The target was RRP41, a core subunit of the RNA exosome, from Hepatospora eriocheir. The site combined a loop, Gln11 to Leu15, with a helical face running from Thr169 to Asp180, and the binder was a 124-residue nanobody. All structures and binding changes described here were computed, not measured in the lab.

Target sequence: MDQNVRLDGRQSNELRNTTIKKINEQVIFSQGLTSVRVFTEKSDKFEVKILDSDDIDRKVFEMKLKLERLFTPLINQTEVAVNLYVIQDNGSLFSSLVNAITICFCYSGIHLNDFVVGITLNQNLDLCLIEEKKEDYLNLVYSVKNDKILYLESVGKIYSEFLVERIETGIKATKVLHNDLVNKILIN

Starting nanobody: QVQLVESGGGLVQAGDSLTLSCAASGRTISDYSMGWFRQHPGKEREFVASIAKGVDVTYYADSVKGRFTISRDDVKNMVYLQMNSLKPEDTAVYYCAANRGLGLFEREEEYDYWGQGTQVTVSS

The two are predicted to dock like this:
Amino acid sequence: MDQNVRLDGRQSNELRNTTIKKINEQVIFSQGLTSVRVFTEKSDKFEVKILDSDDIDRKVFEMKLKLERLFTPLINQTEVAVNLYVIQDNGSLFSSLVNAITICFCYSGIHLNDFVVGITLNQNLDLCLIEEKKEDYLNLVYSVKNDKILYLESVGKIYSEFLVERIETGIKATKVLHNDLVNKILIN
Amino acid sequence: QVQLVESGGGLVQAGDSLTLSCAASGRTISDYSMGWFRQHPGKEREFVASIAKGVDVTYYADSVKGRFTISRDDVKNMVYLQMNSLKPEDTAVYYCAANRGLGLFEREEEYDYWGQGTQVTVSS
Repeated sequence: MDQNVRLDGRQSNELRNTTIKKINEQVIFSQGLTSVRVFTEKSDKFEVKILDSDDIDRKVFEMKLKLERLFTPLINQTEVAVNLYVIQDNGSLFSSLVNAITICFCYSGIHLNDFVVGITLNQNLDLCLIEEKKEDYLNLVYSVKNDKILYLESVGKIYSEFLVERIETGIKATKVLHNDLVNKILIN
Repeated sequence: QVQLVESGGGLVQAGDSLTLSCAASGRTISDYSMGWFRQHPGKEREFVASIAKGVDVTYYADSVKGRFTISRDDVKNMVYLQMNSLKPEDTAVYYCAANRGLGLFEREEEYDYWGQGTQVTVSS
């Protein structure tokens, strides 16, 4: 019985393809079918703005707060707003937004302490939306250069006997994704 | 197309060490996740070790953890498998394989390019 075959045909530890497209002052980032547009603007304070969709305001607001909490201690510059427009949500939205913000800051010259990378996982890496709706999962954000976890969130309940293994696999996945994103930034 | 050629196999005694090499040509291995598989007599090919595309992130089968080390040299376009504390159970044909995908790949169907294999025989 092949329990490692996912609904989208991926193996358990397979990541989705990523793309980065820079258009003028904006970045379009995709991780699988999850796609976001990100850009910065001047502001009185550091904030994350997720541009309106009438249908997802509560989840969007919670996402904004999580992203602000994550990035506030990492950013040296407080007079910037990050604007996010979710073109399509096909899972791993939080981690995809973390990655999009990091990429945007690299292009904008806004200094972070490190290039931080997020991944959303359970027994499978880089969850699509159907997987997120069916099972509990972790959001993990990792600093590859500083070799430390910056954010770990359990959505639902994860038994302790699986937690260590999943964190270890997630860290390996963030290192793989980090290399992929850095290479794509350098080409653009 | 990337072409893969394994070398370094042979007959050794239990407890010995052996280094397998995989020479790649046609493409640079930095564009691929690389893996080693082995096939015991009369059995299906099984996963041994992998190293991720462009970075030194590795993954090992439980049966070889702590004894085998996969590495690569992107300048020489080579992949290596250092095998320490060899056991008779390690006797197999060892294959080098390549996959363009992003991830931590353990299954042979995920790999598109294969070498011809090199025989490793460990006697007691």

Residues are numbered sequentially along each chain, not by an antibody scheme. Every edit was made in the binder and compared with the parent, the best design up to that point.

## Trial 1: Leu102Asn + Phe105Lys

In CDR3, Leu102 lay against the target's Leu15, Val176 and Asp180 and made a backbone hydrogen bond with Leu15, while Phe105 rested on target Glu14. The pair appeared to compromise predicted binding severely. No reliable pose emerged, plausibly because two hydrophobic contact residues became polar at once.

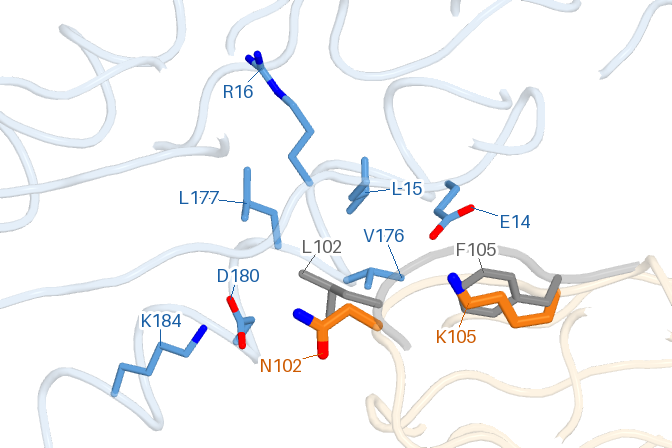
Leu102Asn + Phe105Lys on the parent's pose near Glu14, Leu15 and Val176, with old side chains gray, new ones orange and target residues blue. Here and below, any dashes link polar atoms that lie close in one sampled model; the text goes by what most predictions agree on, which may be fewer bonds.

## Trial 2: Thr58Asp

Thr58, in CDR2, only grazed the target's Lys172. Predicted affinity was essentially unaltered, and the parent stayed. Aspartate also just brushed the lysine, apparently gaining nothing from the opposite charge.

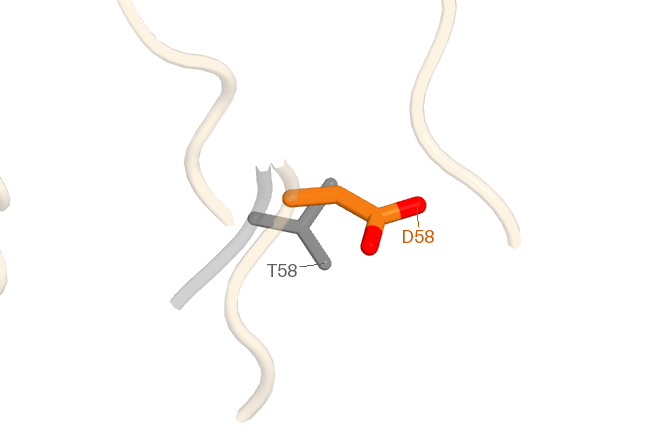
Thr58Asp, with no target residue close enough to draw.

## Trial 3: Phe105Lys + Glu110Leu

Phe105 and Glu110, both in CDR3, leaned on the target's Glu14 and Gln11, respectively. With these edits, binding was expected to weaken greatly. The complex could not be placed with confidence. Lysine might have paired with Glu14, but any such attraction seemingly failed to offset replacing both residues.

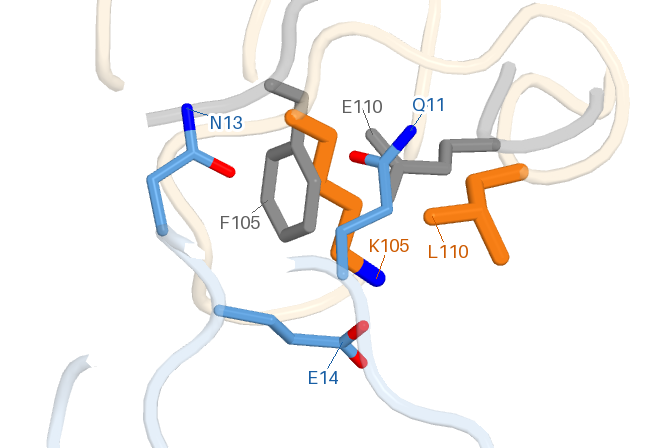
Phe105Lys + Glu110Leu beside target Gln11, Asn13 and Glu14.

## Trial 4: Leu102Lys + Arg107Ser

Leu102 bridged the target's loop and helix, whereas Arg107, also in CDR3, scarcely reached target Asn4. Our calculations indicated that the edits strongly disfavored complex formation, leaving no dependable pose. A charge between Leu15 and Val176 was the likelier cause, though it was not tested alone.

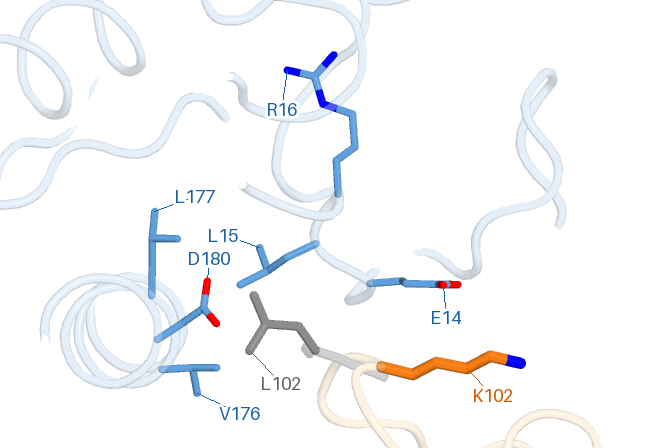
Leu102Lys on the parent's pose near target Leu15, Val176 and Asp180.

## Trial 5: Gly54Asn + Glu110Asn

Gly54, in CDR2, lightly touched the target's Asn179, and Glu110 sat against Gln11. In the prediction, binding appeared to suffer badly. Without a trustworthy pose, lost glycine flexibility could not be separated from the shorter, uncharged side chain at 110.

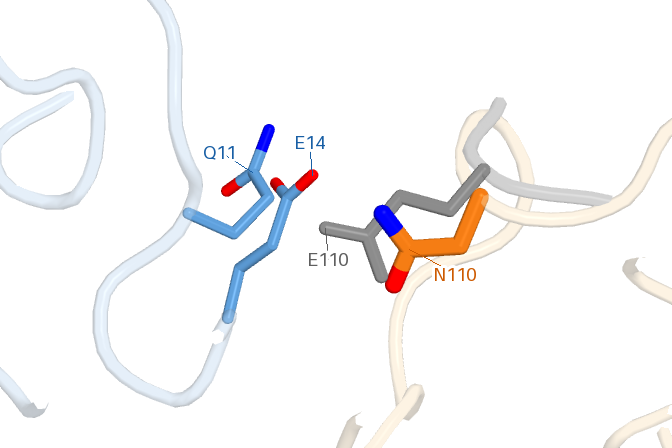
Glu110Asn on the parent's pose near target Gln11 and Glu14.

## Trial 6: Leu102Val + Gly103Asp

Next to Leu102 and its contacts with loop and helix, Gly103 skimmed the target's Asn13, Glu14, Leu15 and Val176. Predicted affinity fell steeply, and the pose became uncertain. Valine may have been too short, or aspartate crowded and repelled by Glu14.

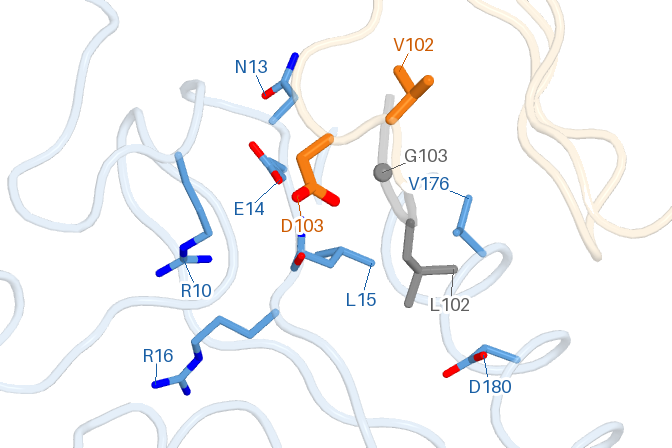
Leu102Val + Gly103Asp on the parent's pose near target Asn13, Glu14, Leu15 and Val176.

## Trial 7: Ser30Arg + Gly101Arg

Neither Ser30 in CDR1 nor Gly101 in CDR3 had a stable contact with the target. With both changed, binding was expected to strengthen, and this design became the parent. Arg101 lay along target Glu14 and formed a salt bridge with it, while Arg30 made no lasting contact. The charge pair was the likely source of the gain, although the edits were not separated.

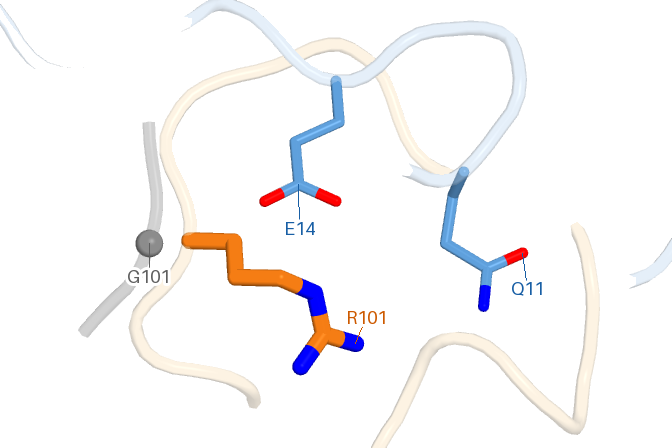
Gly101Arg with target Gln11 and Glu14.

## Trial 8: Phe105His

Phe105 still rested on the target's Glu14. The calculations indicated that histidine disfavored complex formation. It held no consistent contact, suggesting that this spot preferred a larger, less polar ring, in line with the Phe105Lys variants.

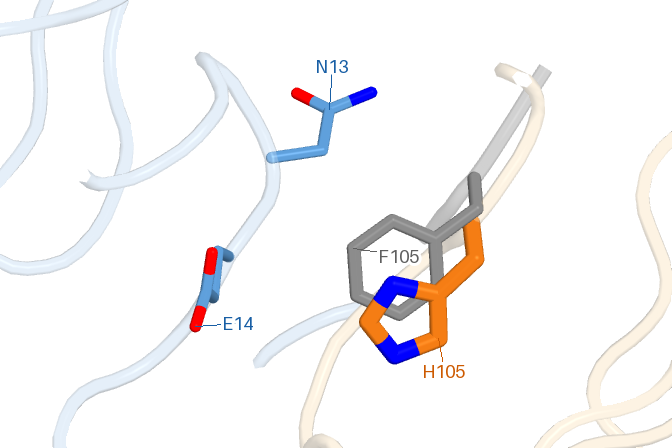
Phe105His near target Asn13 and Glu14.

## Trial 9: Arg101Lys + Gly103Ala

Arg101 held the salt bridge to target Glu14, and Gly103 lay lightly against the same loop. Modelled binding appeared to drop sharply, with no credible pose. Both edits were conservative, but lysine lacks arginine's broad hydrogen-bonding group, and even a methyl group may have crowded position 103.

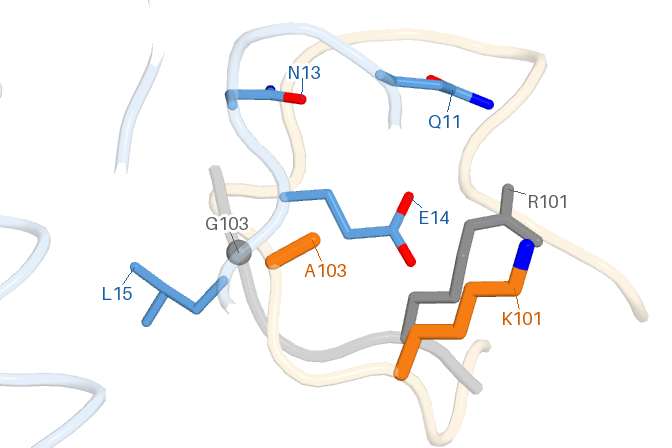
Arg101Lys + Gly103Ala beside target Gln11, Asn13, Glu14 and Leu15.

## Trial 10: Ala52Ile + Leu102Ile

Ala52, in CDR2, just reached the target's Val176, one of Leu102's partners. Predicted affinity was much reduced. Ile52 packed against Val176 and Ile102 kept leucine's contacts, but binder Val55 lost Val176 and Val57 lost Lys172. Gly54's backbone hydrogen bond, present in this parent, moved from target Asn179 to Asn183. The added bulk may have displaced CDR2 along the helix, though either edit could have contributed.

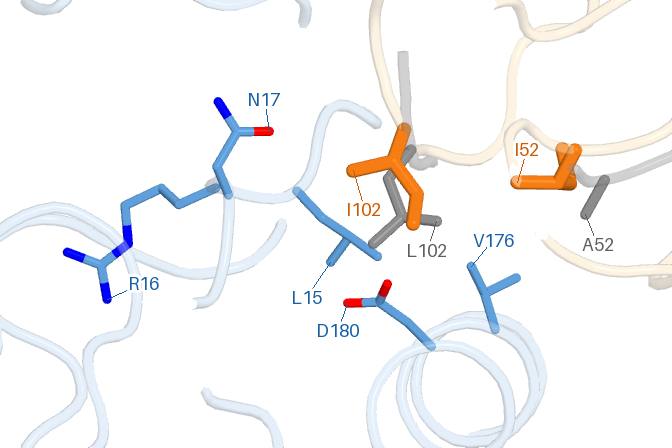
Ala52Ile + Leu102Ile near target Leu15, Val176 and Asp180.

## Trial 11: Gly103Trp

Gly103 sat in glancing contact with the target's Asn13 to Leu15 and Val176. With tryptophan there, binding was expected to weaken drastically. No convincing pose remained. Together with the aspartate and alanine variants, this suggested little room for a side chain, or a backbone shape that needed glycine.

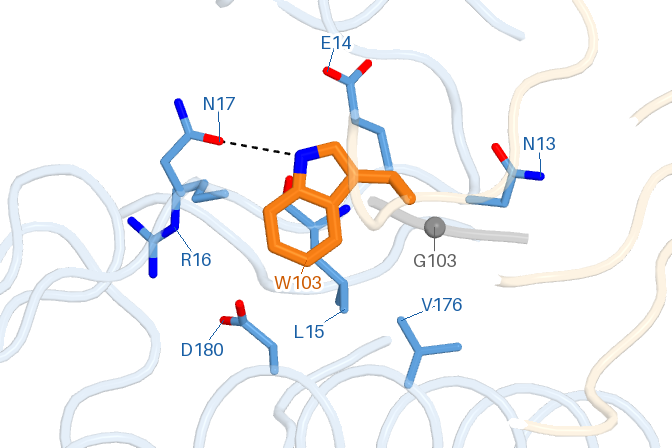
Gly103Trp among target Asn13, Glu14, Leu15 and Val176.

## Trial 12: Val55Leu

Val55, in CDR2, nestled against the target's Val176 and Asn179. Our calculations indicated that leucine made the complex less favorable. It lost Val176 and only brushed Asn179, and the parent's hydrogen bond from the Thr58 backbone to target Lys172 disappeared. The compact valine probably seated CDR2 better.

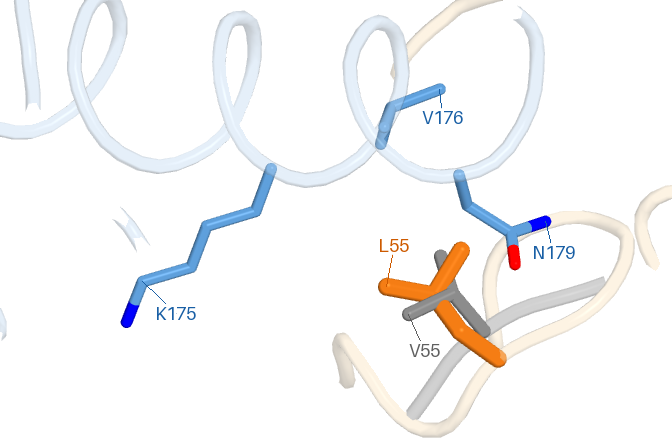
Val55Leu beside target Lys175, Val176 and Asn179.

## Trial 13: Tyr59Asn

Tyr59, in CDR2, made only marginal contact with the target's Lys172. The edit appeared to boost predicted binding and was carried forward. Asn59 hydrogen-bonded to Lys172, its short amide probably meeting the lysine better than the long ring had. The gain came despite binder Glu109 approaching the like-charged target Asp2.

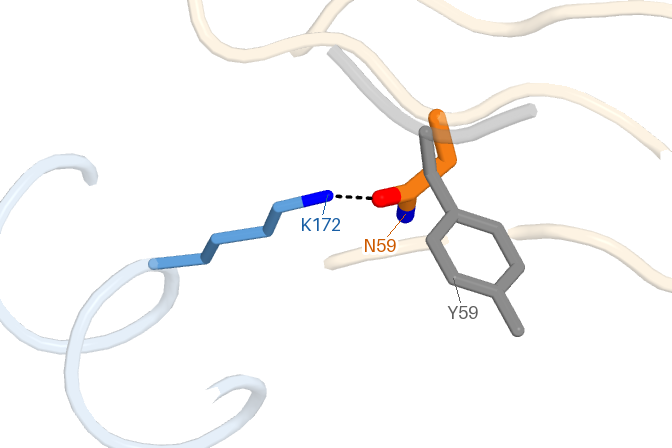
Tyr59Asn with target Lys172.

## Trial 14: Arg100Glu + Glu108Ala

Neither of these CDR3 residues touched the target consistently. Predicted affinity improved, and the variant became the parent. Glu100 and Ala108 made no lasting target contact either, so the contacts did not explain the gain.

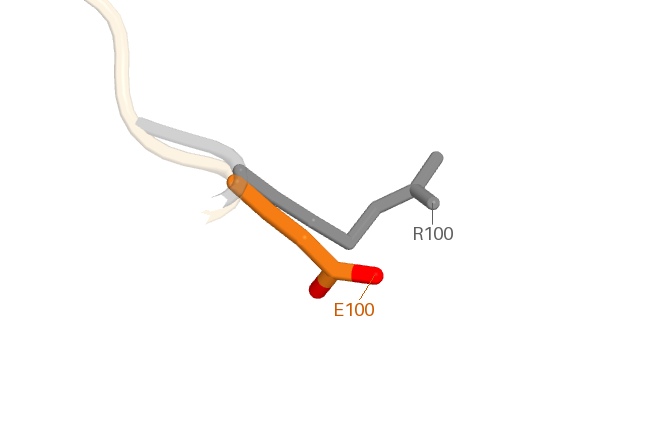
Arg100Glu, with no target residue close enough to draw.

## Trial 15: Val57Tyr

Val57, in CDR2, sat against the target's Lys172, Lys175 and Val176. With tyrosine, binding was expected to weaken, and the parent was kept. Tyr57 retained those partners, but binder Val55 lost Val176, Thr58 lost its backbone bond to Lys172, and Gly54's bond shifted from Asn179 to Asn183. The large ring probably pushed CDR2 out of register.

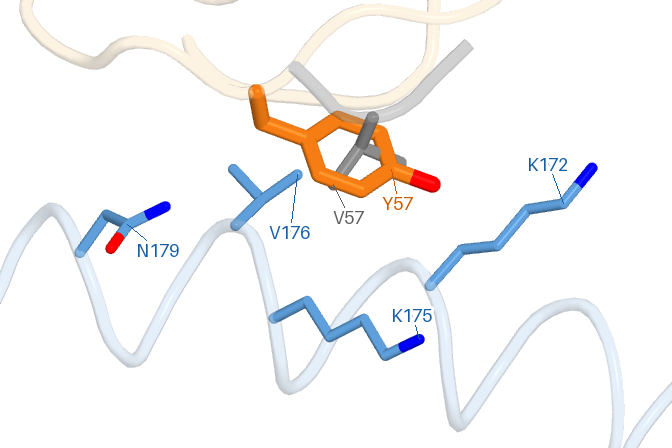
Val57Tyr against target Lys172, Lys175, Val176 and Asn179.

## Trial 16: Gly54Thr

Gly54 hydrogen-bonded through its backbone to the target's Asn179. The calculations indicated that threonine disfavored complex formation, so it was not adopted. Thr54 kept that bond and added another to Asn179, so the contacts did not account for the loss. The loop may have preferred glycine's flexibility, which would also fit the Gly54Asn variant.

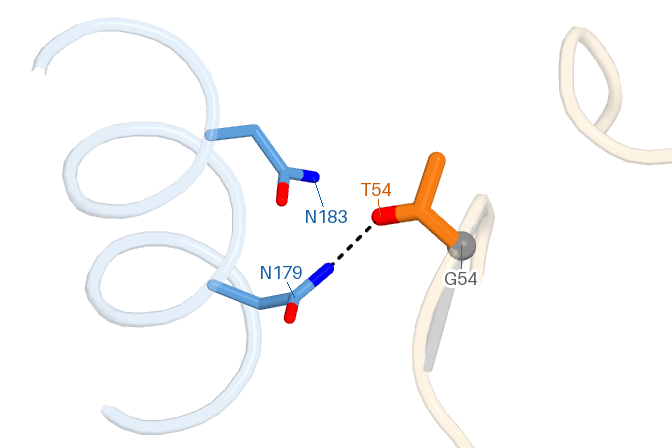
Gly54Thr near target Asn179 and Asn183.

## The design and the site

The best design came from trial 14 and carried Ser30Arg + Tyr59Asn + Arg100Glu + Gly101Arg + Glu108Ala. Its predicted binding was far better than the starting nanobody's, and its interface was modelled with confidence.

Final nanobody: QVQLVESGGGLVQAGDSLTLSCAASGRTIRDYSMGWFRQHPGKEREFVASIAKGVDVTNYADSVKGRFTISRDDVKNMVYLQMNSLKPEDTAVYYCAANERLGLFERAEEYDYWGQGTQVTVSS

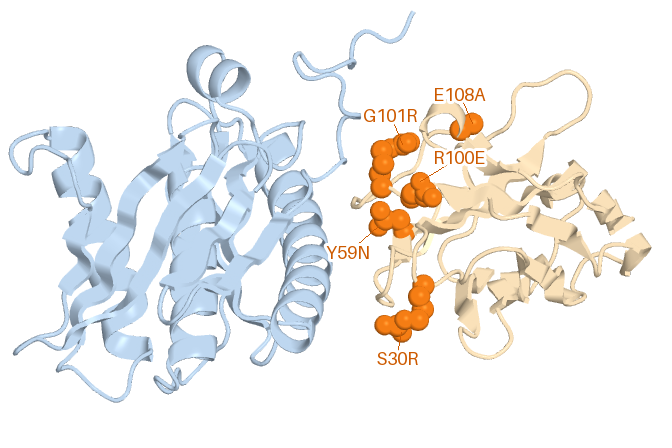
The final complex, with the target pale blue, the binder pale orange and side chains that differ from the start as orange spheres.

Against the target's loop, the predictions favored a CDR3 with arginine at 101 to pair with Glu14, leucine at 102 to span Leu15 and Val176, glycine at 103 and phenylalanine at 105. Binder Leu104, never edited, joined Leu102 in bonding to the loop's backbone and packed against target Asn13, Leu125, Lys172 and Ala173. Glu110 stayed against target Gln11, although the evidence for positions 101, 102 and 110 came only from paired edits.

Against the helix, they favored a compact CDR2: glycine at 54 by target Asn179, valines at 55 and 57 around Val176, and asparagine at 59 joining the backbone of 58 in bonding to Lys172. They argued against extra bulk at 54, 55, 57 and probably 52, side chains at 103, and polar replacements at 102 or 105. The predicted gains came from editing residues that had made little or no contact, while leaving the established packing intact.